# Mutating a minibinder against an AA1-like domain

A tyrosine juts from a proline-rich loop of the target, an AA1-like domain-containing protein from Sordariales. Together with a nearby helix and the strand that ends the chain, this loop forms the site for a 94-residue minibinder. All structures and binding outcomes here come from computation, and none from experiment.

Target sequence: MPRPSLLPFLLLPSLSLASPLAQQLATQSCSDTSLSALNWTAKAFDYHSLISLSGSSTSNIQTLGDGYLSFNLSNPALGPSFDQVCTATSTSPDQFFYFDTWFTCLYTPPSTSSNLSPVTANTSAALFRFDKVSGRLEVKQDWECGDGKDPQYPTTVFKGSGGVNVTLDCSVNVWTNPDWNQSLGGLFANQTVECGVVDVSVGLDSLEAMA

Starting binder: MVSISLDIDRNDDDDIKFKLRLIDDTGELEVVFERGPGGWVIPLEAFGNDGDFDDGDDPVEVFRRWLKRKEDDDDDEDDIRFLRRMIRAFLELF

Modelled complex:
């Protein structure tokens, strides 16, 4: 006795049930998330530095130093295709980052209109600055939700700023050149600072929304 | 043009203060929310001579009265939809 197949019944409920509804919910999600998450994530925050000393008895000792900072900035309202690569270098002496320069992040905007997301979003490059001594990281970003094609939900422009004090666990290594010769000169010593990579949440201190 | 400005003061885990400003061409409404055992603090800054709001008012009712006034005075449906969406999203924080 052949049993009736349940496959046709199961296939009907499993087919694309809410494609237009999913698109509408995703459009609302950008603005709603902008107002409810109120943070960025700075992923893989990485600081390191190198200071080199070189010279001879007949020349001035030269100090060359570089500080390096890197993280990936994620805005939960925009999703991962809008993540930005934020990097900076500094030659300012001693601690390198003194909260005096706004650096610009980089991102590659989506190149096609056939993205998986039904929500059209846009953002400018985010800005950040850092103070090594306090660990203060500040971020600014302007972004937009909506595609301008929905007459019921006009494009909303957001301007956010905020910050966090990043705690770094750093190791300092000092090397001295045992073959250094005052007459011939060259590299005398170097110091490296390596810090553990961390993920941090950067809370908004201010958010403005306009339509 | 209508805008919402939100200032966020994060203290210890129990004390978060929000200062919400609703701004249009006639003025601004400022509402302060404090999450704690004492309830809410609402210092109201009304634009002009509008004294319809009291310090003890429920913030939801303050938003509803302000929004209703905008609906009665303003025919721009896009501004009204914007305000409704933003106020709804903000109230979900509470």
């Amino acid at each position: 006795m052949p049993r009736p197949s349940l496959l046709p019944f199961l296939l009907l409920p499993s087919l694309s049930l809410a494609s237009p509804l999913a698109q509408q919910l995703a459009t609302q999600s950008c603005s709603d998330t902008s107002l409810s998450a109120l943070n960025w994530t700075a992923k893989a925050f990485d600081y390191h530095s190198l200071i080199s000393l070189s010279g001879s008895s007949t020349s001035n000792i030269q100090t060359l130093g570089d500080g390096y900072l890197s993280f990936n900035l994620s805005n939960p309202a925009l999703g991962p295709s809008f993540d930005q690569v934020c990097t900076a270098t500094s030659t300012s002496p001693d601690q390198f980052f003194y909260f005096d320069t706004w650096f610009t992040c980089l991102y590659t905007p989506p190149s096609t209109s056939s993205n998986l997301s039904p929500v059209t979003a846009n953002t400018s490059a985010a800005l950040f600055r850092f103070d090594k001594v306090s660990g203060r990281l500040e971020v600014k970003q302007d972004w937009e939700c909506g595609d301008g094609k929905d007459p019921q939900y006009p494009t909303t422009v957001f301007k956010g700023s905020g910050g966090v004090n990043v705690t770094l666990d750093c190791s300092v290594n000092v090397w001295t050149n045992p073959d250094w010769n005052q007459s011939l000169g060259g590299l005398f010593a170097n110091q490296t600072v390596e810090c553990g990579v961390v993920d941090v949440s950067v809370g908004l201190d201010s958010l403005e929304a306009m339509a | 043009m209508v805008s919402i400005s939100l200032d966020i003061d994060r203290n210890d885990d129990d004390d978060i203060k929000f200062k919400l400003r609703l701004i249009d061409d006639t003025g601004e409404l400022e509402v302060v929310f404090e999450r704690g055992p004492g309830g809410w603090v609402i210092p109201l800054e009304a634009f002009g001579n509008d004294g319809d709001f009291d310090d003890g008012d429920d913030p939801v009712e303050v938003f509803r009265r302000w929004l209703k006034r905008k609906e009665d005075d303003d025919d721009d449906e896009d501004d009204i939809r914007f305000l409704r969406r933003m106020i709804r999203a903000f109230l979900e924080l509470f």

In the starting model, the binder's first strand pairs with the target's last strand, while its second helix lies across target L35, S36 and the Y153 loop. Each mutant is made from the running best and compared with it. Mutations always refer to the binder.

## 1. How does L6K+R81K+A89L fare?

Binder L6, in the first strand, rests against target L38 and makes a backbone hydrogen bond with L207. In the second helix, R81 hydrogen-bonds to the backbone of target P151 and touches Q152, while A89 meets L35.

Predicted binding is far weaker, and the mutant cannot be placed reliably on the target. A charged lysine beside the greasy L38 is a plausible cause, as is crowding by the larger L89, but their effects cannot be separated.

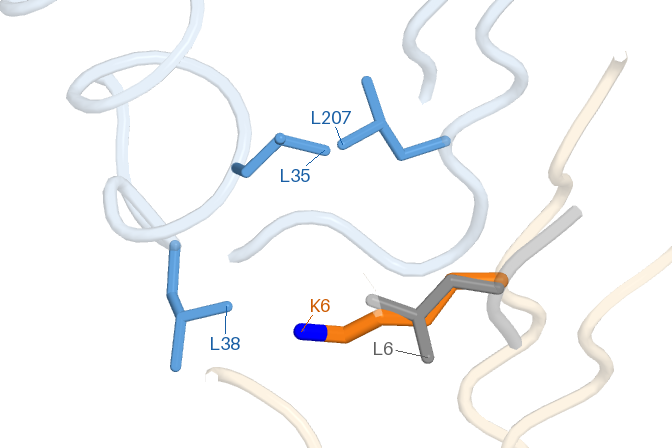
L6K near target L35, L38 and L207, with the old side chain in gray, the new one in orange and target residues in blue. Only one of the repeated predictions is pictured each time, with dashes for its possible hydrogen bonds; the text follows the consensus of the predictions, so the two can differ.

## 2. What comes of R81T+R85T+M86A?

These mutations shorten helix side chains. Binder R81 reaches target P151 and Q152, R85 lies against Y153 and hydrogen-bonds to T156, and M86 covers L35.

The mutant underperforms in silico, and its position on the target is uncertain. Threonine and alanine may be too short to span the same gaps, though no single mutation can be blamed.

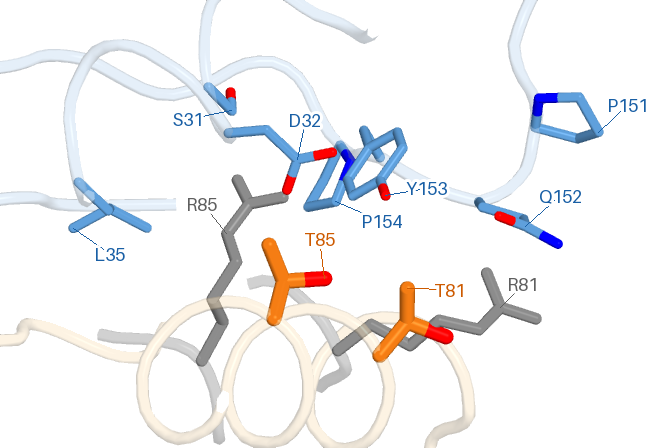
R85T and R81T with target S31, D32, L35 and the P151 to P154 loop.

## 3. What happens with F82N+R88K?

The ring of binder F82 nestles among target T156, A209, M210 and A211. R88, on the same helix, has no lasting contact with the target.

This pair is predicted to diminish binding greatly, and no dependable complex emerges. F82N is the likelier cause, since a small polar amide would cover this mostly nonpolar patch poorly, but it is not tested alone.

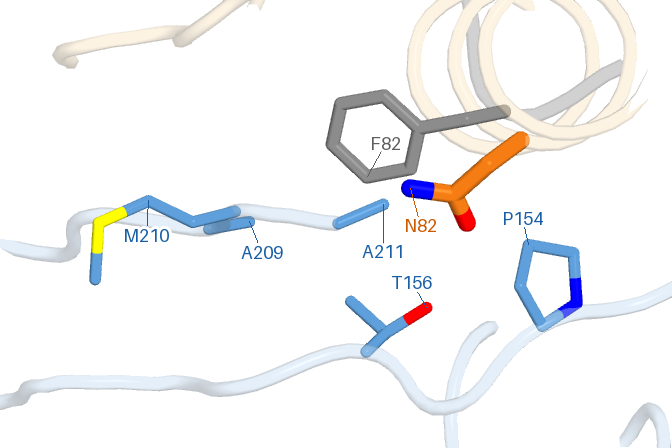
F82N, laid onto the earlier design's pose, with target P154, T156, A209, M210 and A211.

## 4. How does L6T+R81L compare?

Binder L6 contacts target L38 and pairs with L207, and R81 donates a hydrogen bond to the P151 backbone.

The mutant ranks far worse, with no trustworthy binding geometry. Threonine suits a strand but offers less nonpolar surface to L38, and a leucine side chain cannot make the arginine's hydrogen bond. Either loss could contribute.

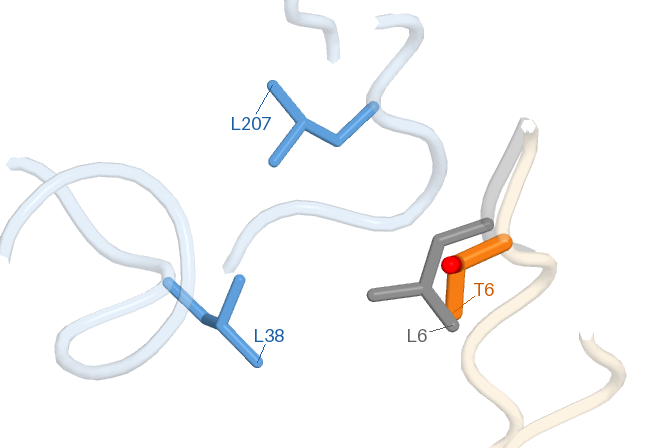
L6T, laid onto the earlier design's pose, with target L38 and L207.

## 5. What does S3E+F82L do?

Binder S3 lies against target M210 near the start of the paired strand. F82 touches the same methionine, along with T156, A209 and A211.

Predicted binding is much weaker, and the docking is again unreliable. Leucine is hydrophobic but may not replace a broad, flat ring. The new glutamate could also be repelled by nearby target E208.

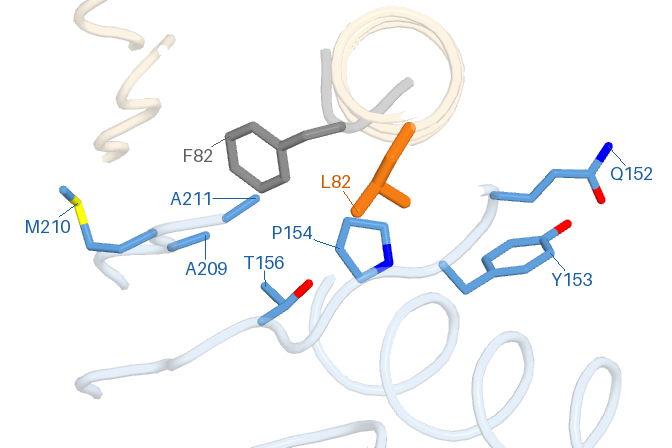
F82L with target Q152, Y153, P154, T156, A209, M210 and A211.

## 6. What is the effect of D24T+G38S+W40E?

Binder D24 is in the second strand, G38 in a loop and W40 in the fourth strand. None keeps up a contact with the target.

The mutant outperforms the start in silico by a wide margin and becomes the running best, so all three mutations carry forward. The new residues also stay off the target, but the first strand adjusts. Binder R10 gains a salt bridge with target D205, D7 hydrogen-bonds to S206, and S5 meets E208. Meanwhile, L6 and I8 lose touch with target L38, and I8 with L204.

The benefit is presumably indirect. Threonine favors strands more than aspartate does and may steady the fold, but the contacts do not reveal which mutation matters.

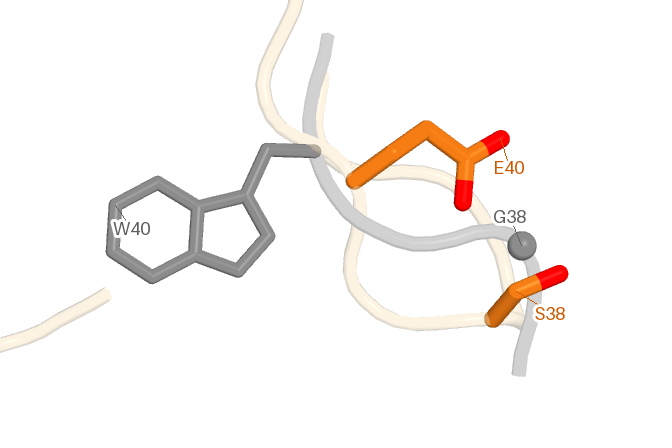
W40E and G38S, with no target residue close enough to be drawn.

## 7. And what about I4L?

Binder I4 belongs to the paired strand, where its backbone hydrogen-bonds with target A209.

This mutation is predicted to boost binding and joins the running best. L4 keeps the backbone bond. Binder L6 and I8 return to target L38, and I8 settles against D205, while the S5–E208, D7–S206 and F82–M210 contacts disappear. Moving the side chain's branch point outward may let the strand sit more snugly against L38.

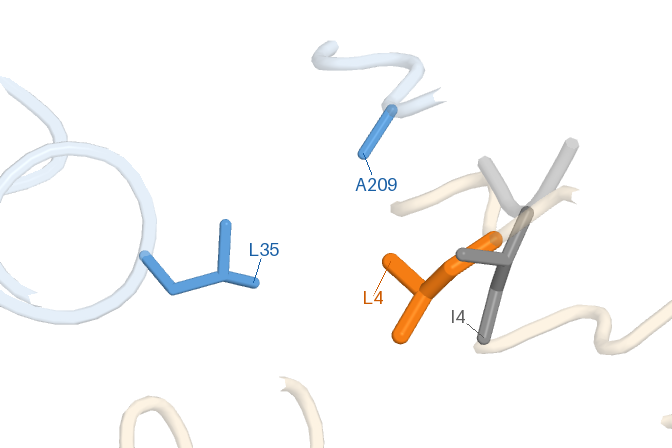
I4L with target L35 and A209.

## 8. Where does L6M+R10H+R85P lead?

Binder L6 touches target L38 and pairs with L207. R10 lies against G203 and hydrogen-bonds to the L204 backbone. In the running best, R85 leans on Y153 and forms a salt bridge with D32.

The mutant ranks far worse, and the binder shifts on the target. M6 preserves the leucine's contacts, but H10 only grazes L204 and D205, P85 only grazes D32, and binder L93 leaves S36. Losing both arginines probably hurts, and proline, which lacks a backbone NH, may also distort the helix.

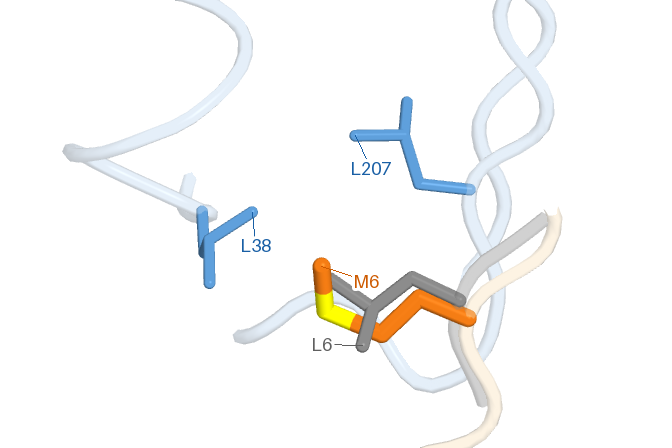
L6M with target L38 and L207.

## 9. How does V2M+R10L+L93E turn out?

Binder V2 touches target A211 and pairs with its backbone. R10 holds the strand's other end at G203 and L204, and helix residue L93 covers S36 and L38.

Predicted binding is far weaker, with no credible placement of the binder. L10 cannot supply arginine's polar interactions, and E93 would bring a charge up to a leucine. Both are reasonable explanations, and the part played by V2M is unknown.

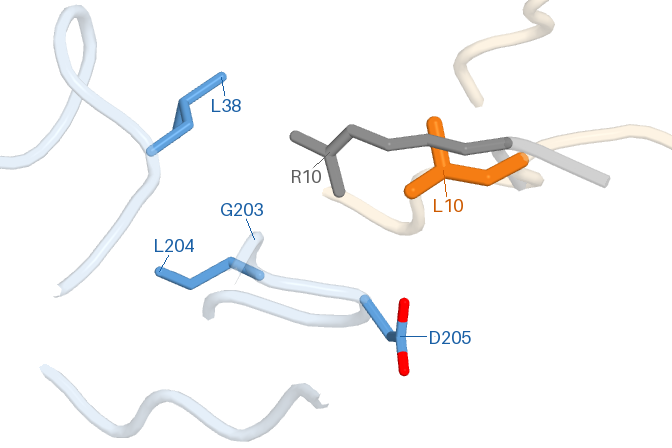
R10L with target L38, G203, L204 and D205.

## 10. What follows from I8M+R10T+A89R?

Binder I8 fits against target L38, L204 and D205 and pairs with the D205 backbone. R10 reaches G203 and L204, while A89 now sits against D32.

The mutant underperforms badly in silico, and the binder moves. M8 keeps L204 and the backbone bond but loses L38. T10 touches D205 without bonding to L204, and R89 meets D32 without forming a salt bridge. New contacts from binder D7 to S206 and from F82 to P154 evidently do not compensate. A loosened strand end and crowding at position 89 are both possible causes.

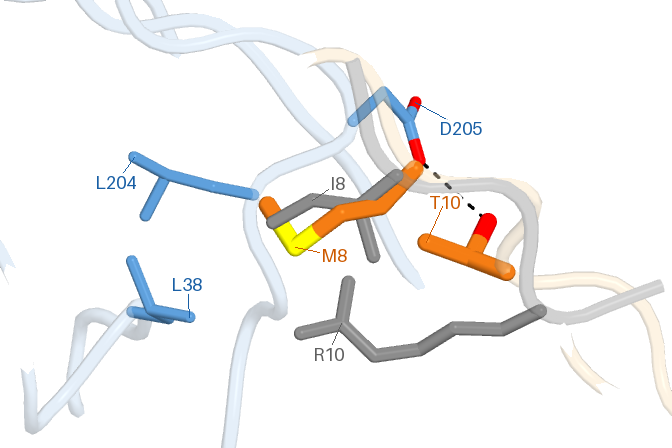
I8M and R10T with target L38, L204 and D205, the old binder laid onto the new pose.

## 11. What is the result of R81A+E92Q?

Both positions are in the second helix. In the running best, R81 no longer holds a target contact, and E92 only brushes target Q28.

Predicted binding is stronger, and both mutations pass into the running best. A81 stays clear of the target, and Q92 lightly brushes S36. Binder R85 exchanges its salt bridge with D32 for a hydrogen bond to the Q152 backbone. Alanine may stabilize the helix, and glutamine removes a negative charge near target D32, but neither effect is isolated. R81 is evidently dispensable in this design.

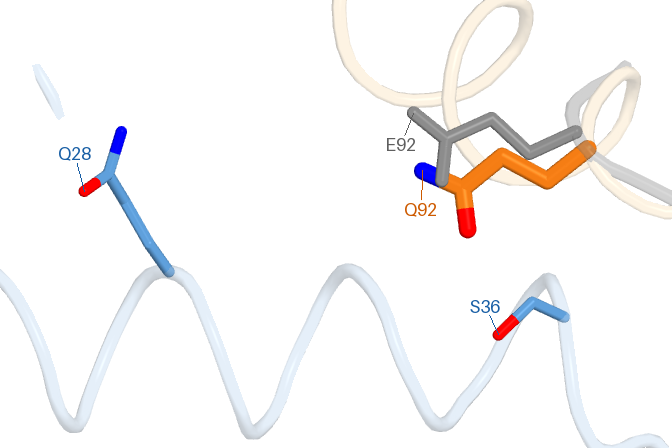
E92Q with target Q28 and S36.

## 12. What does R85I do on its own?

Binder R85 hydrogen-bonds to the backbone of target Q152 and lies along Y153.

The mutation is predicted to diminish binding sharply. I85 touches S31 instead of the loop. Binder R88 gains a salt bridge with D32, but V2 loses its packing against A211 and A89 leaves D32. Isoleucine is shorter and has no side-chain hydrogen-bond donor, so it probably cannot tie the helix to the loop as arginine does.

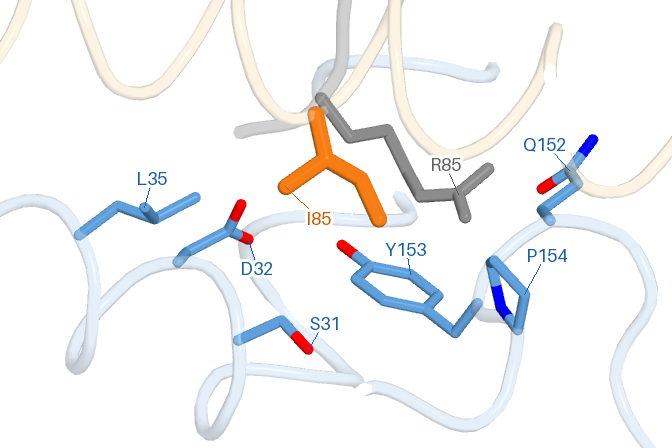
R85I with target S31, D32, L35, Q152, Y153 and P154, the old binder laid onto the new pose.

## 13. How does S3F+D78S rank?

Binder S3 rests against target M210, and helix residue D78 makes only glancing contact with P151.

Predicted binding is essentially unchanged, so neither mutation is kept. F3 spreads over E208 and M210, while S78 is out of contact. Binder L4 gains L35 and M86 gains S31, but R85 slips off Y153. These gains and losses may simply cancel.

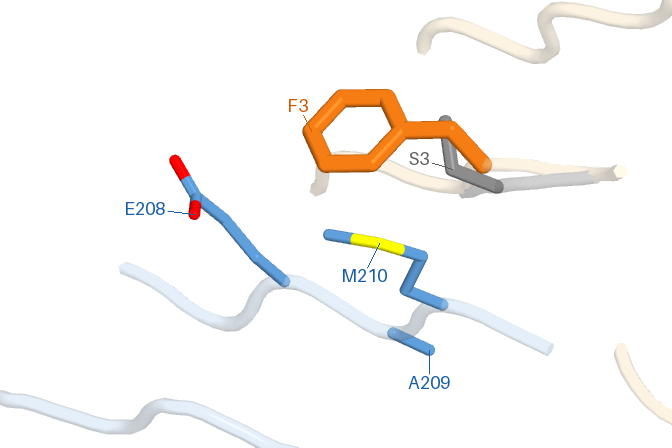
S3F with target E208, A209 and M210, the old binder laid onto the new pose.

## 14. What happens with M1G+R85I?

M1, at the binder's tip, skims target M210 and A211. R85 engages the Q152 backbone and the Y153 ring.

The mutant ranks worse than the running best. G1 has no lasting contact, and I85 reaches Y153 this time but cannot bond to Q152. Binder L4 gains L35 and A209, R88 meets Q28, and V2 loses its packing against A211. Both R85I mutants lack the Q152 bond, which suggests that touching the tyrosine is not enough. The contacts do not clearly explain why this setback is smaller.

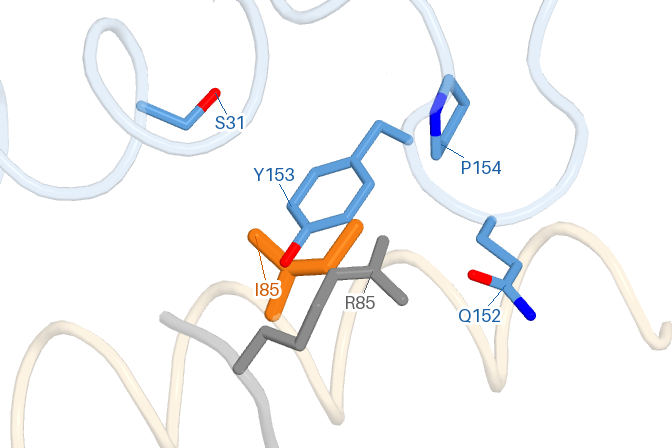
R85I with target S31, Q152, Y153 and P154.

## 15. What is the effect of A89E?

The small methyl group of binder A89 sits against target D32.

Predicted binding is far weaker. E89 still touches D32, placing two negative charges close together, so repulsion is the likely cause. Bulk may also matter, since the mutants carrying leucine or arginine here rank far worse too, although they contain other mutations.

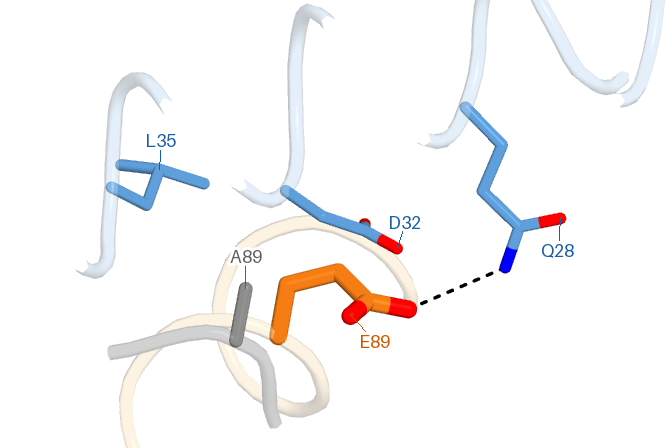
A89E with target Q28, D32 and L35.

## Which design ranks best overall?

Mutant 11 ranks best, far above the start, and its interface is predicted with confidence. It carries I4L+D24T+G38S+W40E+R81A+E92Q.

Final binder: MVSLSLDIDRNDDDDIKFKLRLITDTGELEVVFERGPSGEVIPLEAFGNDGDFDDGDDPVEVFRRWLKRKEDDDDDEDDIAFLRRMIRAFLQLF

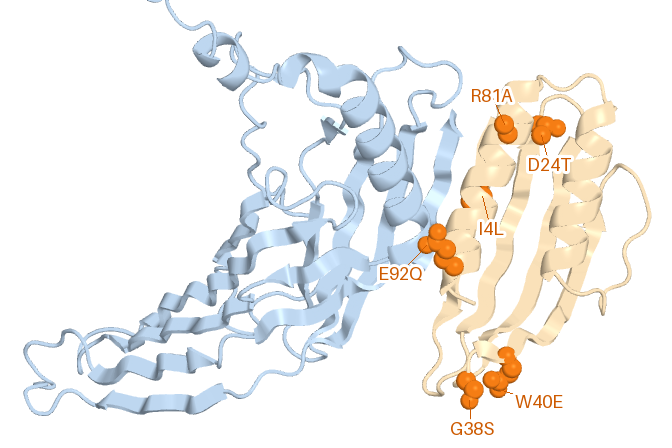
The whole final complex, with the target in pale blue, the binder in pale orange and side chains that differ from the start as orange spheres.

## What does this target want from a binder?

The predictions favor a strand that pairs with the target's last strand, with binder positions 2, 4, 6 and 8 bonding to the backbones of A211, A209, L207 and D205. Leucine is preferred to isoleucine at position 4, and hydrophobic L6 and I8 cover target L38. At the strand's end, R10 bonds to the L204 backbone and forms a salt bridge with D205.

On the helix, the predictions favor an aromatic F82 against target T156, A209 and A211, and a long hydrogen-bond donor, R85, reaching Q152 and Y153. Nonpolar M86 and F90 cover L35, L93 covers S36 and L38, and a small, uncharged A89 faces D32. Positions that make little or no contact are also worth varying, since most of the retained mutations lie there.

The clearest things to avoid, each tested alone, are isoleucine in place of R85 and a negative charge at position 89. Evidence from combined mutations also argues against polar residues at position 6, replacing R10 or shrinking F82.